The target is fructose-6-phosphate aldolase from Bacteroidota.

Target sequence: MYILKTKGTAKIPDYVQIRDAEFILSSHFTLKEMNASLSRNGMAKYKDRLMGIINDLPFGELKQFDL

Starting minibinder: SIAALKAEVLRMRREYLRFAQEQGGNPEASRPVDDAIFDAWLRRLDEMDEESDLRDFEDYLRQQRRNAEQIGRLYRAKRAAQ

Modelled complex:
């Protein structure tokens, strides 16, 4: 799976994209909604690991990870 | 102008959808999620009433284009390794 953080602007929030192994977008949420989104989307078991990965990831850097 | 920026967003949406098809996904299976991204951008554009917001949005769209090109490069590298 892949994660990308996109930097926002004054009027556009920062977003997280999660993509599958074929790069198809599977999740798209704001950083503000990250905790709630990871709790609802069947990823609650991996939430703490995913939050750590997302928080440390530079904006604009696509990261591959396996859970 | 706002109209010119909206036209550019629509052009980038068409290019992104074509790119998603080329990355080996079924475009019908992936389109609703990617459409949600573009629809969110269009809603943000409708809320913008200052030129600085529109210029920031242009830069944001160019960032998204570069991100899509990075994804394309990784996809081609993965495919070549198979």
């Amino acid at each position: 799976m892949y994660i990308l953080k996109t930097k926002g602007t004054a009027k556009i929030p920062d977003y997280v994209q999660i993509r599958d192994a074929e790069f198809i977008l599977s999740s798209h949420f704001t950083l503000k909604e990250m905790n709630a989104s990871l709790s609802r989307n069947g990823m609650a078991k991996y939430k703490d690991r995913l939050m750590g990965i997302i928080n440390d990831l530079p904006f604009g850097e696509l990261k591959q990870f396996d859970l | 102008s706002i109209a010119a920026l909206k036209a550019e967003v629509l052009r980038m949406r068409r290019e992104y959808l074509r790119f998603a098809q080329e990355q080996g996904g079924n475009p019908e299976a992936s389109r609703p999620v990617d459409d949600a991204i573009f629809d969110a951008w269009l809603r943000r554009l409708d809320e913008m009433d200052e030129e600085s917001d529109l210029r920031d949005f242009e830069d944001y769209l160019r960032q998204q284009r570069r991100n899509a090109e990075q994804i394309g490069r990784l996809y081609r590298a993965k495919r070549a390794a198979q």

All structures and binding outcomes described here are computed predictions, not measurements.

## Variant 1

The binder first receives V33I/D34Y/N67L/A68Q. In helix 2, V33 rests against target L25, which D34 only grazes. In helix 3, N67 meets target L4, and A68 has no steady partner.

The modelled interaction gets stronger, so this variant becomes the incumbent, the design on which further mutations are made. I33 reaches target S26 as well as L25, and Y34 settles against that same leucine. L67 stays on target L4, while Q68 brushes target R19. Elsewhere, binder Q23 gains a hydrogen bond to the backbone of target E22. Better hydrophobic coverage of the target's leucines may explain the gain, though no mutation is tested alone.

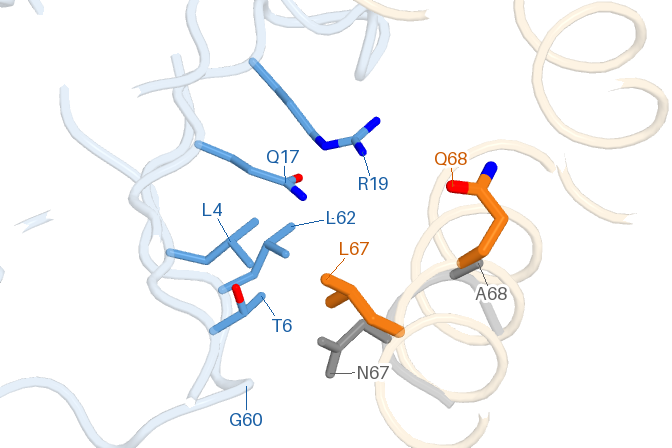
N67L/A68Q near target L4, R19 and G60, with old side chains in gray, new ones in orange and target residues in blue. Throughout, dashed lines are the polar contacts of just the one model drawn; a bond that most other predictions lack is treated as absent in the text.

## Variant 2

Next comes A40Q/Q63E. A40, in helix 2, makes no lasting contact, while Q63, in helix 3, hydrogen-bonds to the backbone of target K7.

The pair is predicted to improve binding and is carried forward. Q40 lies against target Y15 and hydrogen-bonds to it, whereas E63 gives up its backbone bond and merely skims target G60. Glutamine probably spans a gap that alanine cannot, outweighing the lost bond.

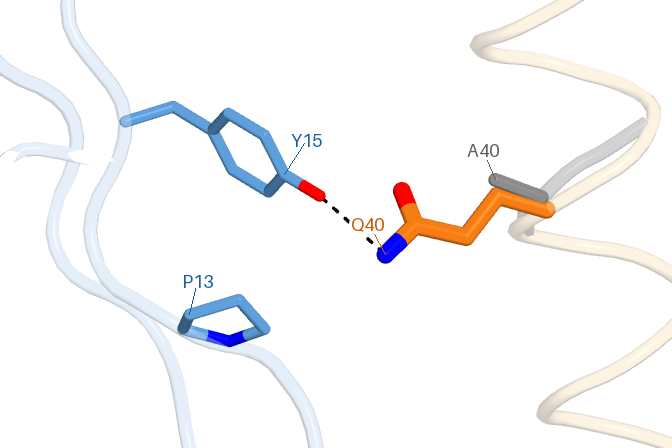
A40Q beside target P13 and Y15.

## Variant 3

In Q23L/G24V/I33V/R44A, Q23 of helix 1 starts out bonded to the backbone of target E22 and touching target I24. Loop residue G24 has no steady partner, I33 contacts target L25, S26 and H28, and R44 of helix 2 hydrogen-bonds to the backbone of target K11.

The modelled interaction weakens, and the incumbent stays. L23 lies against target F23 and I24, V24 makes only glancing contact, V33 loses target S26, and A44 meets target I12. The hydrogen bonds from binder positions 23, 40 and 44 disappear, and the new contacts apparently fail to compensate.

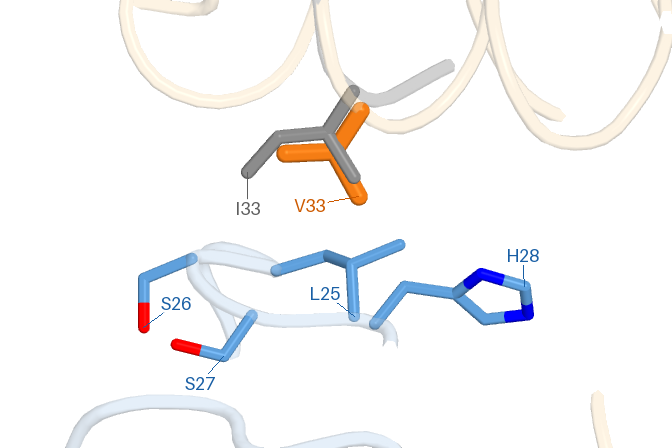
I33V alongside target L25, S26, S27 and H28.

## Variant 4

I71V/L74I makes conservative changes in helix 3. Both original residues contact target F23, and I71 also meets target R19.

These mutations are predicted to impair binding and are dropped. V71 and I74 keep the same partners, but binder K78 trades its hydrogen bond to the backbone of target A21 for contacts with target Y2 and F23. A shorter or differently branched side chain may fit less snugly around the aromatic ring.

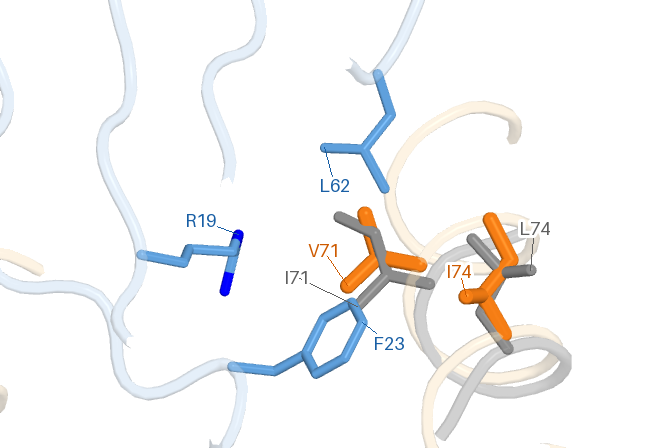
I71V/L74I with target R19, F23 and L62.

## Variant 5

The mutations here are A36R/R44F/Y75F. A36, in helix 2, has no regular contact, R44 bonds to the backbone of target K11, and Y75, in helix 3, leans on target F23.

Predicted binding strengthens, giving a new incumbent. F44 exchanges the hydrogen bond for contact with target I12, P13 and Y15, and binder M48 regains target I12. R36 only brushes target H28, and F75 remains on target F23. The likeliest contributor is F44, whose ring suits a largely nonpolar patch, although its effect is not isolated.

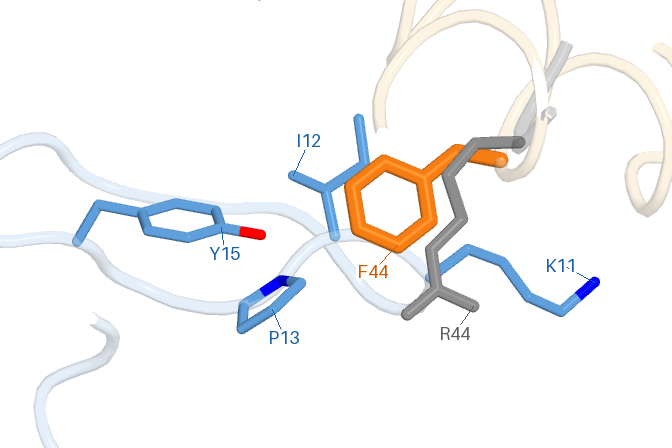
R44F among target K11, I12, P13 and Y15.

## Variant 6

P32A/W41R/E47G falls entirely within helix 2. Neither P32 nor W41 engages the target steadily, and E47 just grazes target K11.

The modelled interaction is essentially unchanged, so the incumbent is retained. A32 and R41 also lack partners, and G47 stays marginal, though binder I33 adds target S27 and H28. These positions probably tolerate the changes because they contribute little to the interface.

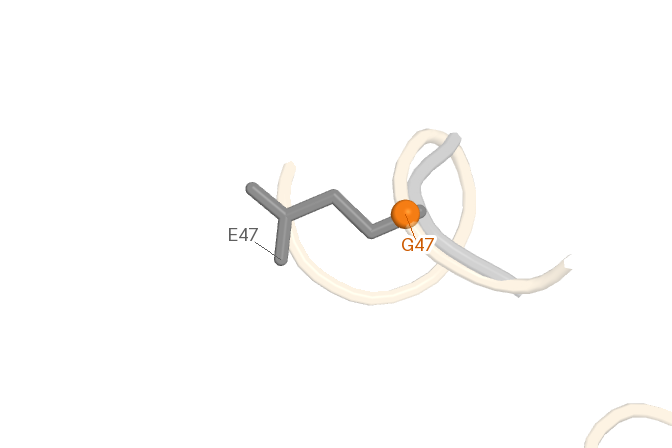
E47G, with no target residue near enough to be drawn.

## Variant 7

I33V/Y60F/F75Y spans helices 2 and 3. In the incumbent, I33 touches target L25 and S26, Y60 lies along the target loop at G8, T9 and I12, and F75 meets target F23.

This set is predicted to impair binding and is not kept. V33 again loses target S26. F60 retains target I12 but leaves G8 and T9 for Y15, while Y75 keeps its partner. Binder W41 and Q64 gain hydrogen bonds, and Q23 loses its bond to the backbone of target F23. Reduced coverage at position 33, the shift at position 60, or both could be responsible.

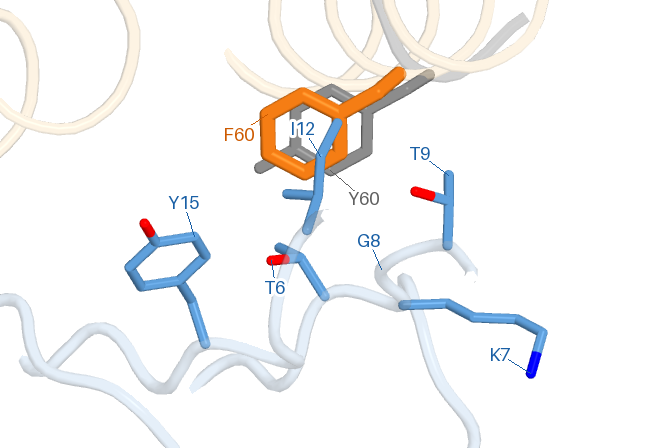
Y60F near target G8, T9, I12 and Y15.

## Variant 8

R31K/F75Y pairs a change at R31, a helix 2 residue without steady target contact, with the return of a hydroxyl to the ring facing target F23.

Predicted binding holds about level, and the incumbent remains. K31 finds no partner, and Y75 contacts target F23 as before. Either ring seems acceptable at position 75, which suggests that other mutations drive the outcomes of variants 5 and 7.

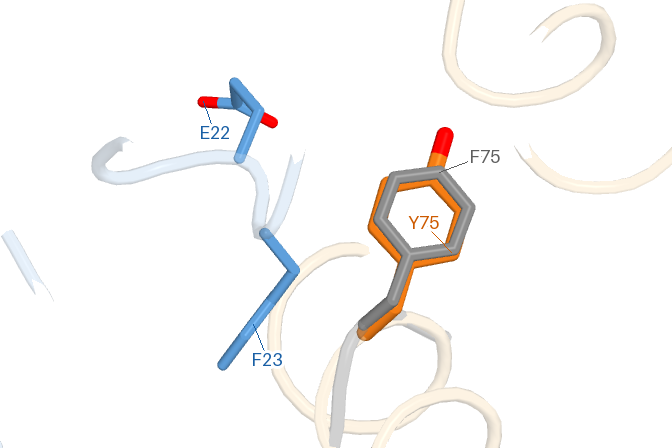
F75Y next to target E22 and F23.

## Variant 9

D53E/E63P/K78W runs the length of helix 3. D53 forms a salt bridge with target K11, E63 skims target G60, and K78 hydrogen-bonds to the backbone of target A21.

The modelled interaction becomes much weaker, and the variant is discarded. The binder cannot be placed reliably on the target, so its new contacts are unknown. Proline lacks the amide hydrogen that a helix needs, making P63 a plausible cause, but changes to the polar contacts at either end may also matter.

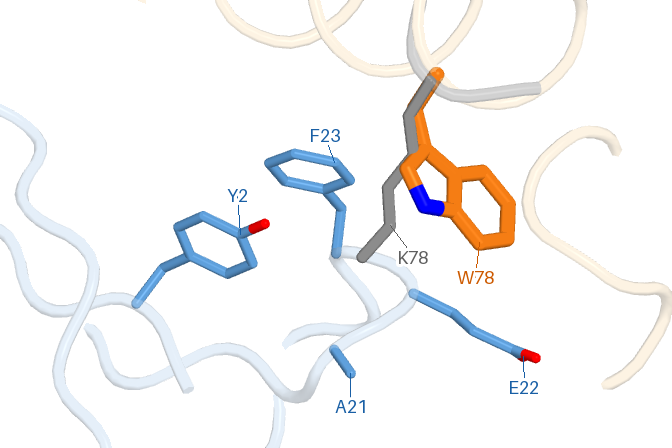
K78W with target Y2, A21, E22 and F23.

## Variant 10

D56Y/L67Y puts tyrosines into helix 3, where D56 touches target T9 and L67 sits against target L4 and G60.

There is no appreciable change in predicted binding, and neither mutation is adopted. Y56 keeps target T9, while Y67 retains the leucine's partners and adds target T6. Both sites appear to have room for a ring without profiting from it.

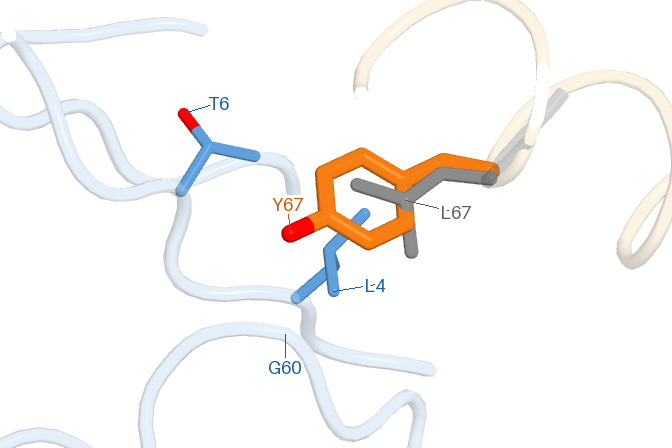
L67Y beside target L4, T6 and G60.

## Variant 11

D56A/L67P alters the same positions, again starting from D56 on target T9 and L67 on target L4 and G60.

The pair is predicted to impair binding severely, leaving the incumbent in place. No dependable bound arrangement emerges from which to read contacts. Proline probably distorts helix 3 just where it meets the target, although a cost from shortening residue 56 cannot be excluded.

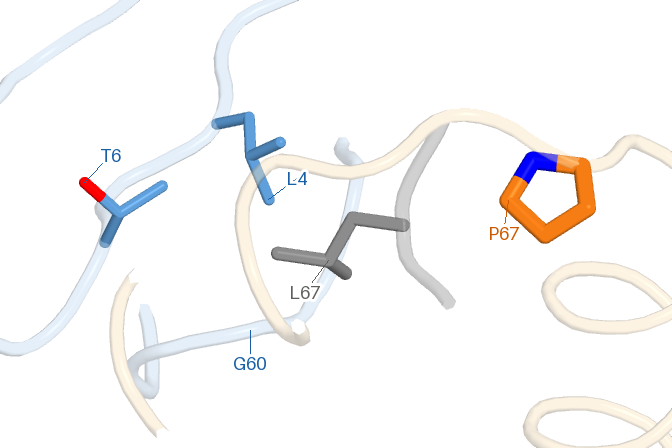
L67P, overlaid on the earlier design's pose, near target L4, T6 and G60.

## Variant 12

I33L/F57I exchanges hydrophobic residues for others. I33 contacts target L25 and S26, and F57, in helix 3, rests on target I12.

The modelled interaction weakens sharply, so both mutations are rejected. Yet L33 extends to target S27 and H28, and I57 still touches target I12, so the contacts alone do not explain the loss. The phenylalanine ring may fill space or brace the binder in a way isoleucine cannot, or leucine may fit poorly at position 33.

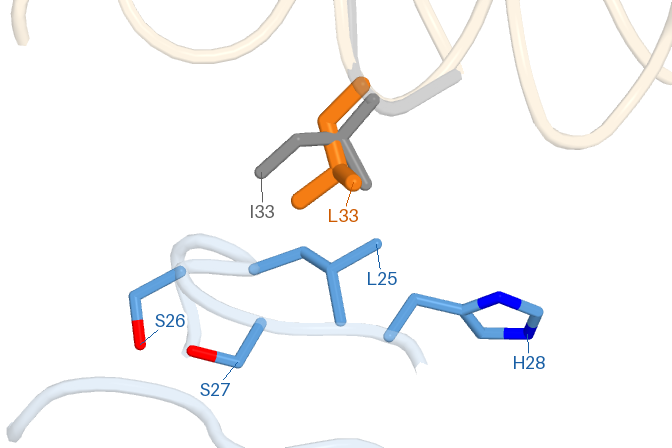
I33L along target L25, S26, S27 and H28.

## Variant 13

The next set is Q23F/Y34I/M48R/F57L. Binder Q23 hydrogen-bonds to the backbone of target E22 and F23 and touches I24. Y34 covers target L25, while loop residue M48 and F57 share target I12.

Predicted binding is far weaker, and the incumbent stands. The binder's new F23 cannot form side-chain hydrogen bonds and only grazes target E22. I34 scarcely reaches target L25, and R48 leaves target I12 for a faint contact with K11. L57 stays on target I12. New helix 1 contacts with target I24 and L25 seem unable to offset these combined losses.

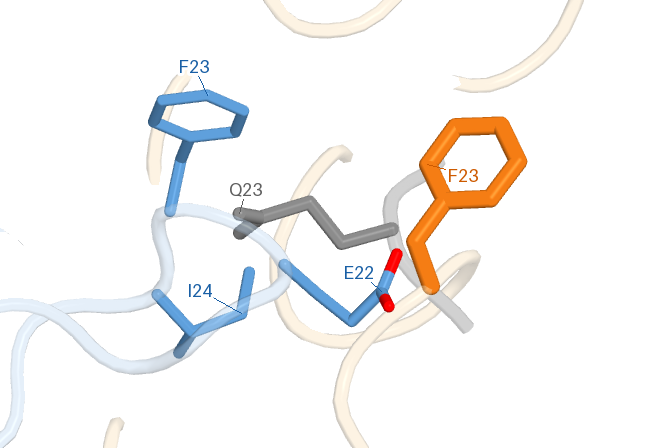
Binder mutation Q23F facing target E22, F23 and I24.

## Variant 14

F19L/I71V/F75D/K78R mainly concerns the end of helix 3. I71 and F75 both meet target F23, and K78 bonds to the backbone of target A21. Target R19 contacts I71 and, faintly, F19 of helix 1.

The modelled interaction gets weaker, and the set is left behind. L19 has no steady contact, V71 and D75 keep their partners, and R78 lies against target E22 and F23 without the backbone bond. A carboxylate likely suits the nonpolar ring of target F23 poorly. I71V also appears in variant 4, but is isolated in neither.

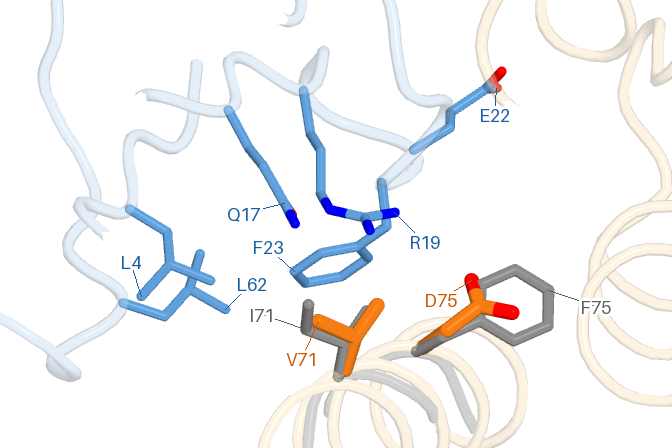
I71V/F75D near target R19, E22, F23 and L62.

## Variant 15

In I37E/F44L/Q64N/L74Q, the outgoing I37 contacts target H28, and F44 covers target I12, P13 and Y15. Q64 lightly touches target T6 and Q17, and L74 meets target F23.

Together, the mutations are predicted to impair binding greatly, and none is kept. L44 holds only target I12, and Q74 loses target F23. E37 stays on target H28, N64 remains peripheral, and binder Q23 loses its contacts. Shrinking one hydrophobic side chain and making others polar probably costs more than new hydrogen bonds from binder S30 and Q68 return.

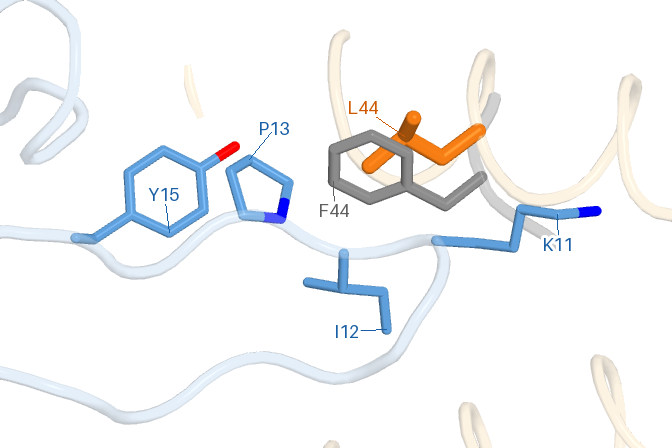
F44L with target K11, I12, P13 and Y15.

## Variant 16

F57L/F75M replaces aromatic residues in helix 3: F57 on target I12 and F75 on target F23.

A much weaker modelled interaction results, so the incumbent is unchanged. L57 hardly reaches target I12, M75 touches target F23 and I24, and binder Q23 again loses its backbone bonds. Every variant that replaces F57 fares far worse, which points to a need for this ring, though each carries other mutations too.

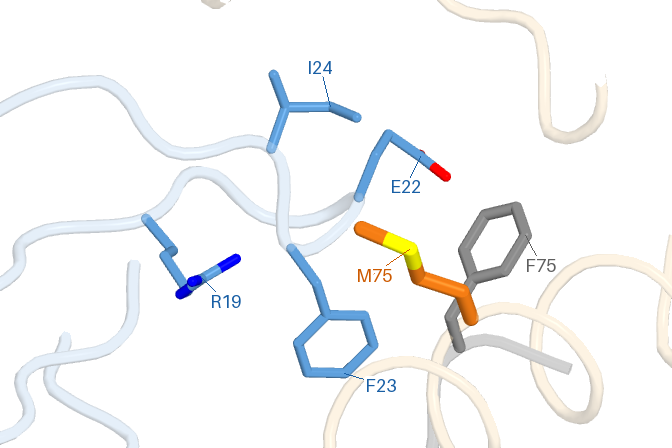
F75M beside target R19, E22, F23 and I24.

## What the predictions favor

The best design overall is variant 5, which accumulates V33I/D34Y/A36R/A40Q/R44F/Q63E/N67L/A68Q/Y75F. It is predicted to bind far more strongly than the starting design, and its interface is modelled with confidence.

Final sequence: SIAALKAEVLRMRREYLRFAQEQGGNPEASRPIYDRIFDQWLRFLDEMDEESDLRDFEDYLREQRRLQEQIGRLFRAKRAAQ

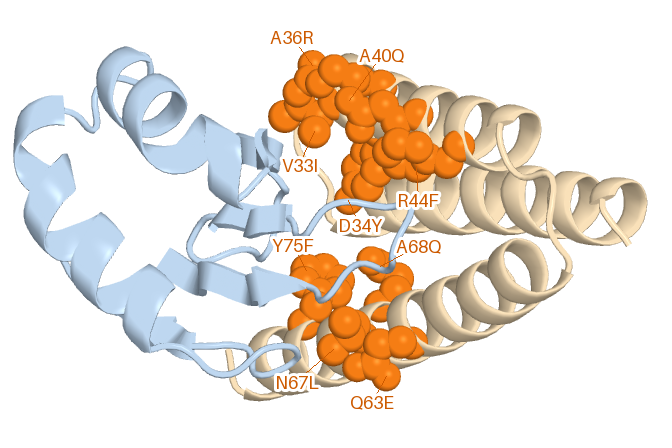
The final complex, with the target in pale blue, the binder in pale orange and side chains that differ from the start as orange spheres.

The predictions favor hydrophobic coverage of several target patches. Around target I12, they favor aromatic binder residues F44, F57 and Y60, supported by M48. Target F23 is best matched by I71, L74 and either phenylalanine or tyrosine at 75. The target stretch from L25 to H28 takes binder I33, Y34 and I37, while target L4 accepts leucine or tyrosine at 67.

Polar side chains complete the favored interface: binder Q23 and K78 bond to the target backbone from A21 to F23, Q40 bonds to target Y15, and D53 pairs with target K11. Because mutations come in groups, these individual preferences remain inferences. The predictions argue against proline within helix 3, smaller aliphatic residues at 44 or 57, valine at 33 or 71, polar replacements at 74 or 75, and giving up the hydrogen bonds of Q23 for nonpolar contact.